Engineer: A methionine juts from a strand at the binding site of our target, the twitching motility protein PilI from Plasticicumulans. We have a 73-residue minibinder against it.

Target: MSAAVHPFDQLLDLAQRGAREFGRAHATQEHSGAAAALALRVGSRRLLFRLAEAGEIVPTPALTKVPGVQPWLLGIASLRGRIVSVVDLNVFFGGRRSVSSPRSRVIVVGSGETRYGLLVDEVIGMRPTPAGGRLESLPESGEGIESYLRGAFAIDGAAWLEFDVGRLLADPRFMSAAL

Starting binder: SLGFSEEEWQQIVKILEKVIGGKVSDIENMHRVPVYDEDDNLTQMFIAFEKEGKSYYMILDSVEKSVEIKRLN

Predicted structure:
Amino acid sequence: MSAAVHPFDQLLDLAQRGAREFGRAHATQEHSGAAAALALRVGSRRLLFRLAEAGEIVPTPALTKVPGVQPWLLGIASLRGRIVSVVDLNVFFGGRRSVSSPRSRVIVVGSGETRYGLLVDEVIGMRPTPAGGRLESLPESGEGIESYLRGAFAIDGAAWLEFDVGRLLADPRFMSAAL
Amino acid sequence: SLGFSEEEWQQIVKILEKVIGGKVSDIENMHRVPVYDEDDNLTQMFIAFEKEGKSYYMILDSVEKSVEIKRLN
Repeated sequence: MSAAVHPFDQLLDLAQRGAREFGRAHATQEHSGAAAALALRVGSRRLLFRLAEAGEIVPTPALTKVPGVQPWLLGIASLRGRIVSVVDLNVFFGGRRSVSSPRSRVIVVGSGETRYGLLVDEVIGMRPTPAGGRLESLPESGEGIESYLRGAFAIDGAAWLEFDVGRLLADPRFMSAAL
Repeated sequence: SLGFSEEEWQQIVKILEKVIGGKVSDIENMHRVPVYDEDDNLTQMFIAFEKEGKSYYMILDSVEKSVEIKRLN
């Protein structure tokens, strides 16, 4: 069995090649129509991150504190040989510091030499980005973060915020504190 | 290997090829997001991909020994 090409190895090989080629050519380009999104919770906010903007998902790593930085920069960590700045999105959005939980996760984002870890309270799963049901007015959960949103949608009686990670990473406020 | 046996992988590929109506080699624009535990063990893989203009996602979970595949459009 080890002599034959394992079907999962073929799938993984294709995934590795596609990710590298996609990342070099169209790392942040939107795909046509529906796209896969990570459904996340940050405090009371339900966020959708495009899957293509995420690199990996880990539990909160051991952090080295950095003195003299904004309170939303929790520290730095080494993840598989890379230095990652870990940010508490609750605090960045003006809320309370996240409470440690077994469900908390860090979503690693960014490319090249600069990596950030975005602490979220929960990774709920994956779902399609919404095709309809766009809300015409900003729900309360979107207040204070509208500049990062592609839109807001009603899904099964709850407001979901489609979050643009690229806008966050380009924000000078975010970039400055991530030193 | 995410902790799946060879038989489980063969079944996963069969299910995947039935859902997409084709071969794994026809898949394009694949993006994967590995999920690790505190010991650096790979426990899940979130995967988005396309075939012939159709978009899909797949979740492989080695802890629950489960696969979810969904067409997006």

How do they meet?

Analyst: That methionine is target M126, contacted by the binder's F46, Y57 and I59. The binder's first strand pairs with the target strand around I57, and its helix lies by the target's N-terminal end. All structures and binding changes here are computed predictions, with no laboratory measurement behind them.

Engineer: Round 1 applies E38L/I47K/L60Y to the starting binder. What happens?

Analyst: Predicted affinity falls. Loop residue 38 still touches target P59, while strand positions 47 and 60 have little or no target contact either way. Yet the binder shifts, and its N-terminal end loses target H6, P7 and F8. Replacing two aliphatic strand residues may disturb its own core.

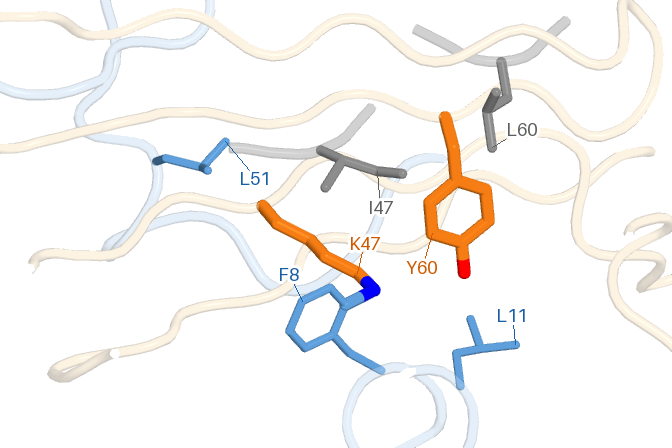
I47K and L60Y with target F8, L11 and L51, showing old side chains in gray, new ones in orange and target residues in blue. Only one of the repeated predictions is pictured each time, with dashes for its possible hydrogen bonds; the text counts only contacts that most of the models share.

Engineer: What about Y36F/D40T?

Analyst: The pair is predicted to destabilize the complex severely. On the first strand, F36 keeps the backbone hydrogen bond to target I57 and contact with V58 and R80, but loses E56. In the following loop, T40 gives up the salt bridge to target R80, and the binder moves. This charged patch probably suits the hydroxyl and carboxylate, though their shares are unresolved.

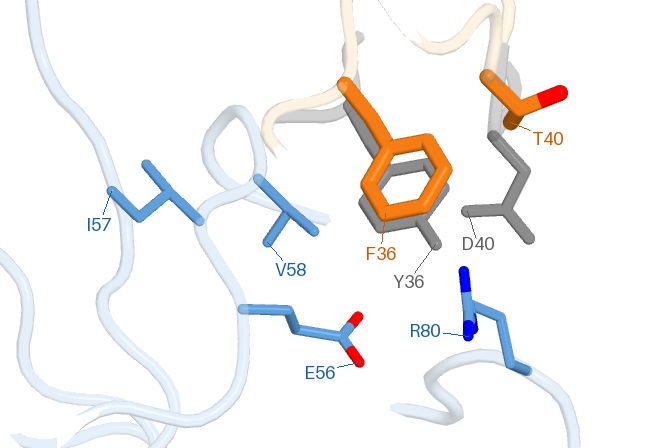
Y36F and D40T with target E56, I57, V58 and R80.

Engineer: And W9L/M30Y/P34Y?

Analyst: This variant is predicted to bind more weakly. In the helix, L9 trades target H6 and F8 for Q10. Loop residue 30 moves from target L14 and A15 to F8 and L12, while Y34 on the first strand swaps target E56 for H6 and adds a backbone bond to G55. The rearrangement suggests that the smaller leucine anchors the helix less well, but no mutation is isolated.

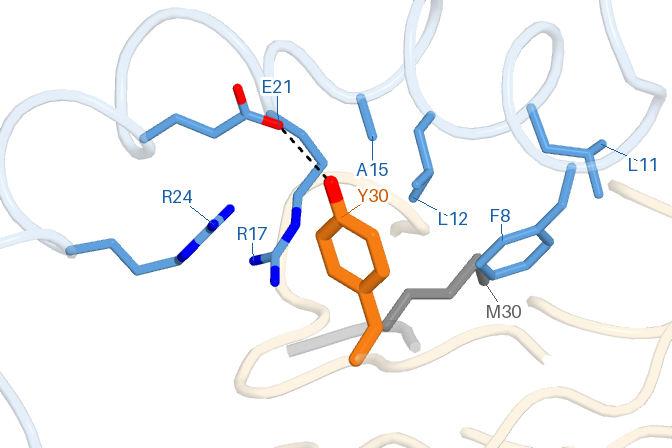
M30Y with target residues including F8, L11, L12 and A15.

Engineer: Round 4 is M30P/P34T.

Analyst: Predicted affinity is essentially unchanged, so the starting design remains the current lead. P30 leaves target L14 and A15 and only grazes A19. T34 loses target E56 but, having the backbone NH that proline lacks, can hydrogen-bond to G55. Gains and losses may cancel as the binder repositions.

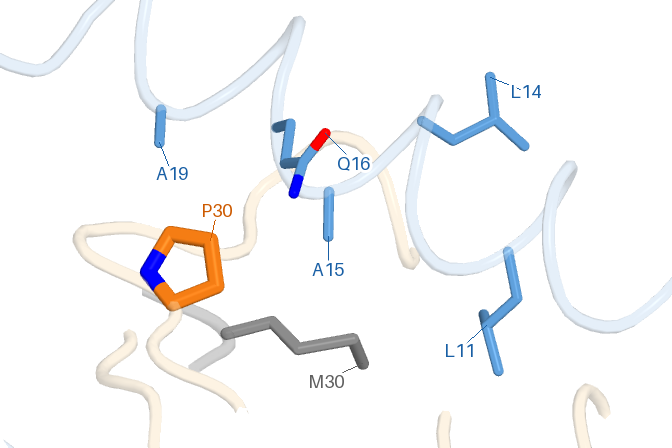
M30P with target L11, L14, A15, Q16 and A19.

Engineer: How does E38N/F46S fare?

Analyst: Predicted affinity decreases. N38 still meets target P59. On the second strand, F46 spans target L38, L51, I57 and M126, whereas serine reaches only L51 and M126, and binder Y57 also slips off M126. A small polar side chain probably leaves this hydrophobic hollow underfilled.

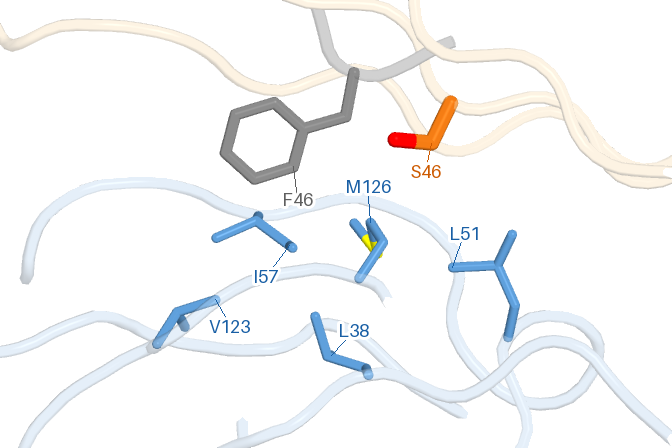
F46S with target L38, L51, I57, V123 and M126.

Engineer: What does Y36N/E38A do?

Analyst: It is predicted to destabilize the complex. N36 holds the backbone bond to target I57 but loses the ring's contacts with E56, V58 and R80, and A38 scarcely reaches target P59. The binder also slides away from target H6. Both shorter side chains cover less surface, a plausible cause.

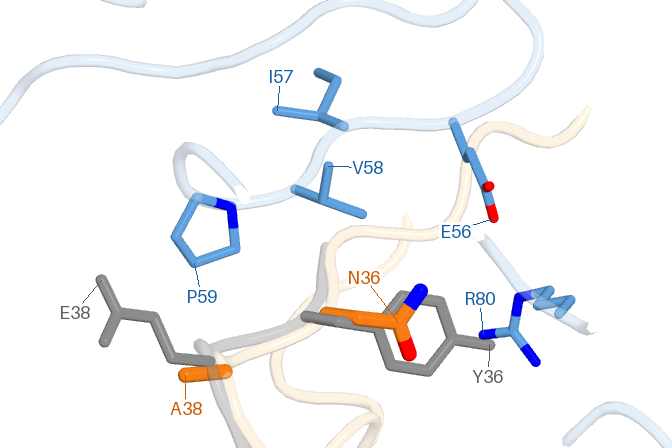
Y36N and E38A with target E56, I57, V58, P59 and R80.

Engineer: Round 7 brings E6R/V33F/L72H.

Analyst: Predicted affinity drops sharply, and the model cannot place the binder reliably, so the new contacts are unknown. In the current lead, E6 meets target H6, L72 rests against target A35, A36 and P128, and V33 nestles among target L51, A54, E56 and I57. Phenylalanine may be too large for that space, but the other mutations could contribute.

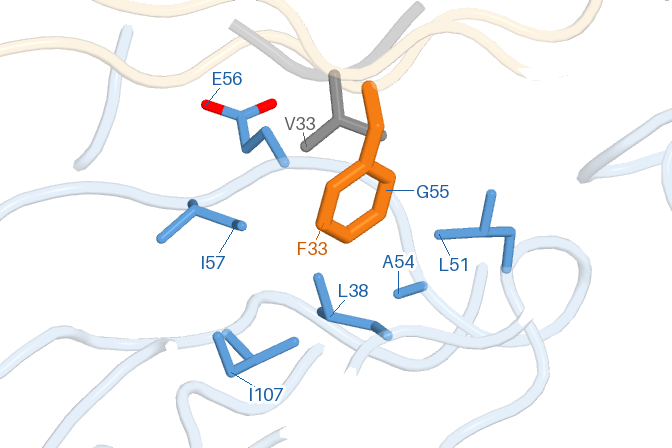
V33F with target residues including L51, A54, E56 and I57.

Engineer: And I27F/P34Y/V35I?

Analyst: The binder is predicted to bind more weakly. Loop position 27 stays clear of the target, I35 keeps valine's contact with target I57, and Y34 trades target E56 for the G55 backbone bond. However, the binder shifts and its H31 loses a hydrogen bond to the backbone of target L51. The added bulk may hinder seating.

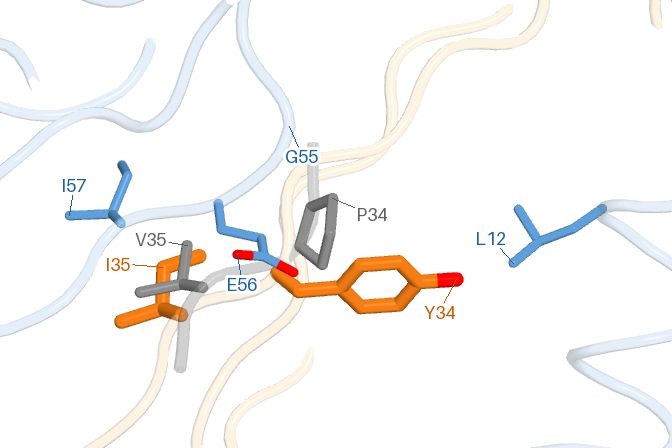
P34Y and V35I with target L12, G55, E56 and I57.

Engineer: What comes of E50K/L72E?

Analyst: Predicted affinity falls. Position 50, on the second strand, only skims the target with either charge. Near the C-terminus, E72 keeps leucine's neighbors, target A35, A36 and P128, and adds a hydrogen bond to the A36 backbone. That may not repay putting a charge against a nonpolar patch, and the binder's N-terminal end loses contacts too.

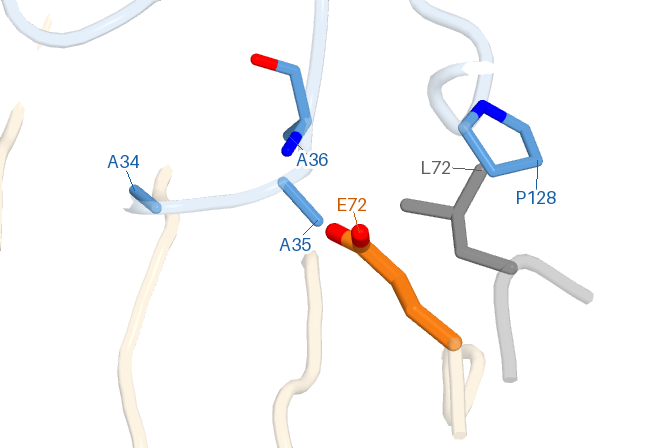
L72E with target A34, A35, A36 and P128.

Engineer: Round 10 is R32A/Y57M.

Analyst: This pair is predicted to stabilize the complex, and it becomes the current lead. On the first strand, A32 retains the contact with target A15 without arginine's length or charge. On the third, M57 keeps target M126 and R127 and exchanges A36 for P128. A flexible hydrophobic chain may fit there better than a rigid ring, though either mutation could supply the gain.

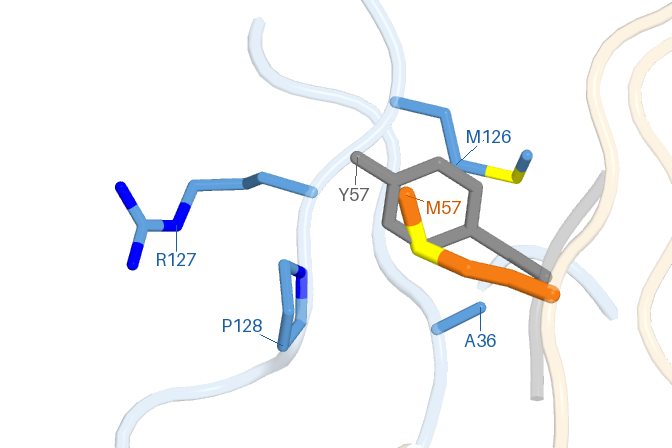
Y57M with target A36, M126, R127 and P128.

Engineer: What does M30I/I69V do to that design?

Analyst: Predicted affinity holds about level, and neither mutation is kept. I30 touches target L14 as methionine does in the current lead, and position 69, on the fourth strand, makes no consistent target contact. Both swaps preserve hydrophobic character.

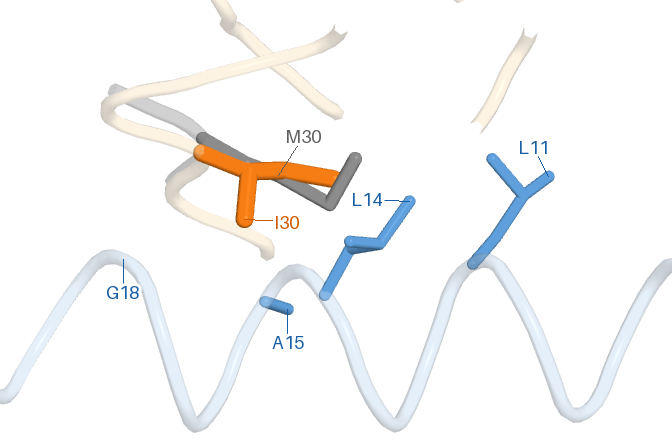
M30I with target L11, L14, A15 and G18.

Engineer: And H31G/M57W?

Analyst: The result is predicted to bind far more weakly. At the start of the first strand, H31 hydrogen-bonds to the backbone of target L51 and A54 and lies against L51 and A52. Glycine loses all that, merely brushing the target helix. W57 keeps target M126 but loses R127 and P128. A missing polar anchor and an oversized ring could both matter.

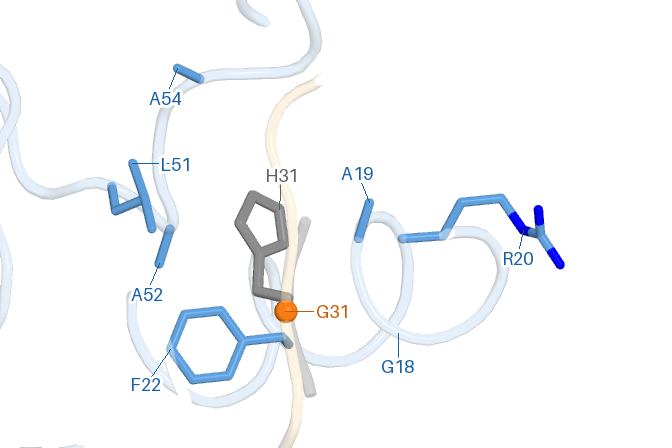
H31G with target residues including F22, L51, A52 and A54.

Engineer: Round 13 tries E38R/K70M.

Analyst: There is no appreciable change in predicted affinity, so the current lead stands. R38 touches target P59 as glutamate does, and M70, on the fourth strand, touches target P128 as lysine does. These proline contacts seem fairly indifferent to charge.

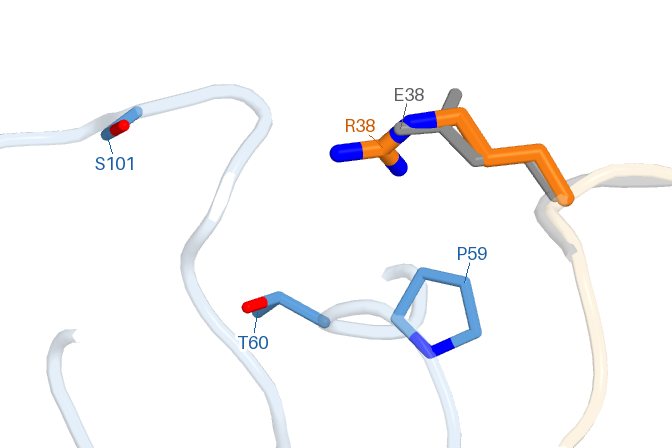
E38R with target P59, T60 and S101.

Engineer: How about V19A/P34T/K70E?

Analyst: Predicted affinity rises, and all three mutations join the current lead. Helix position 19 is off the interface before and after, and E70 mostly withdraws from target P128. T34 gives up target E56 but keeps the I57 backbone bond and gains bonds to the G55 backbone through both its main chain and its hydroxyl. That extended pairing is the likeliest explanation, although P34T brings no net gain alongside M30P in round 4.

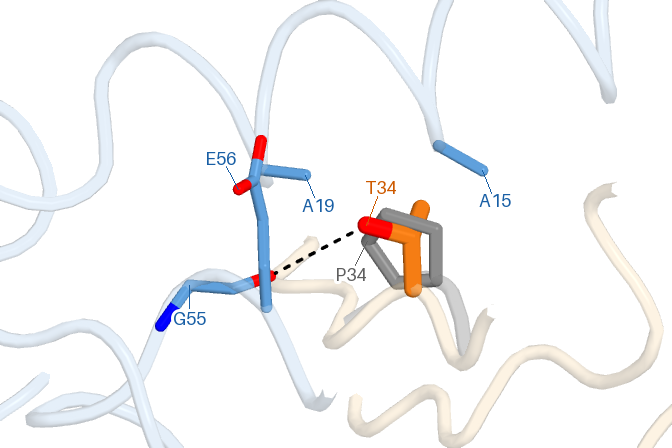
P34T with target A15, A19, G55 and E56.

Engineer: And T34P/M57Y, restoring two starting residues?

Analyst: Predicted affinity decreases. P34 regains target E56 but forfeits the bonds to G55. Y57 adds a hydrogen bond to the backbone of target M126, yet loses A36 and P128, which methionine reaches in the current lead. This supports the threonine and methionine as a pair without separating them.

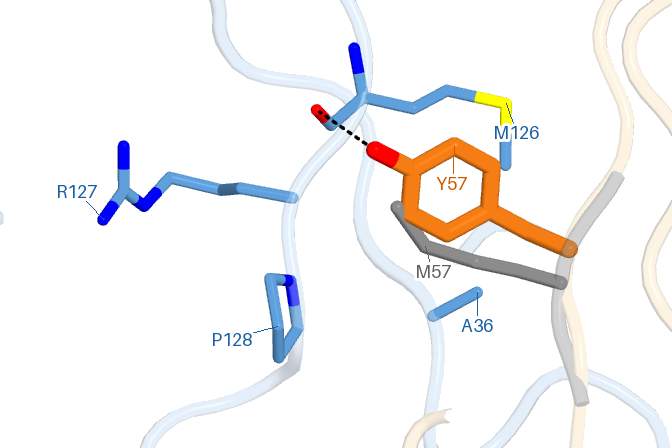
M57Y with target A36, M126, R127 and P128.

Engineer: Which design comes out best?

Analyst: The round 14 design, carrying V19A/R32A/P34T/Y57M/K70E. It is predicted to bind more tightly than the start, with a confidently modelled interface.

Final binder: SLGFSEEEWQQIVKILEKAIGGKVSDIENMHAVTVYDEDDNLTQMFIAFEKEGKSYMMILDSVEKSVEIERLN

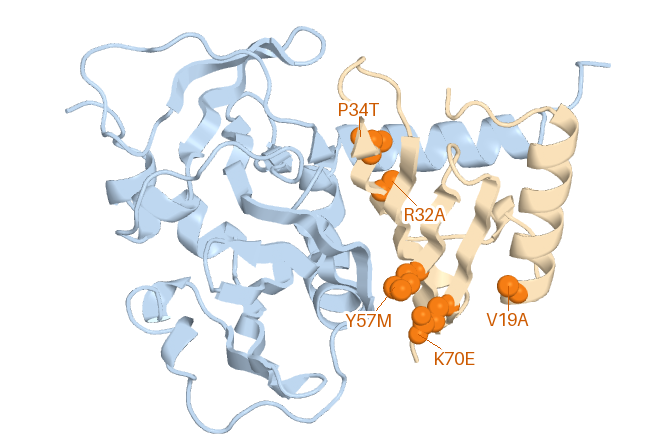
The whole final complex, with the target pale blue, the binder pale orange and side chains that differ from the start as orange spheres.

Engineer: So what does this target want from a binder?

Analyst: The predictions favor a strand paired with target G55 to I57, with histidine at binder position 31 to bond to the target backbone, a compact valine at 33 and threonine at 34. They favor binder Y36 and D40 at target R80, and hydrophobic cover around target M126 and P128: a ring at 46, flexible methionine at 57 and leucine at 72. Binder W9 covers F8 and L11 on the target helix, while binder positions 30 and 38 look more forgiving.

They disfavor stripping the side chains at binder 31, 36 or 46, losing the salt bridge, putting rings at 33 or 34 or tryptophan at 57, and placing a charge at 72. Since every round changes several residues, each preference is an inference from combinations.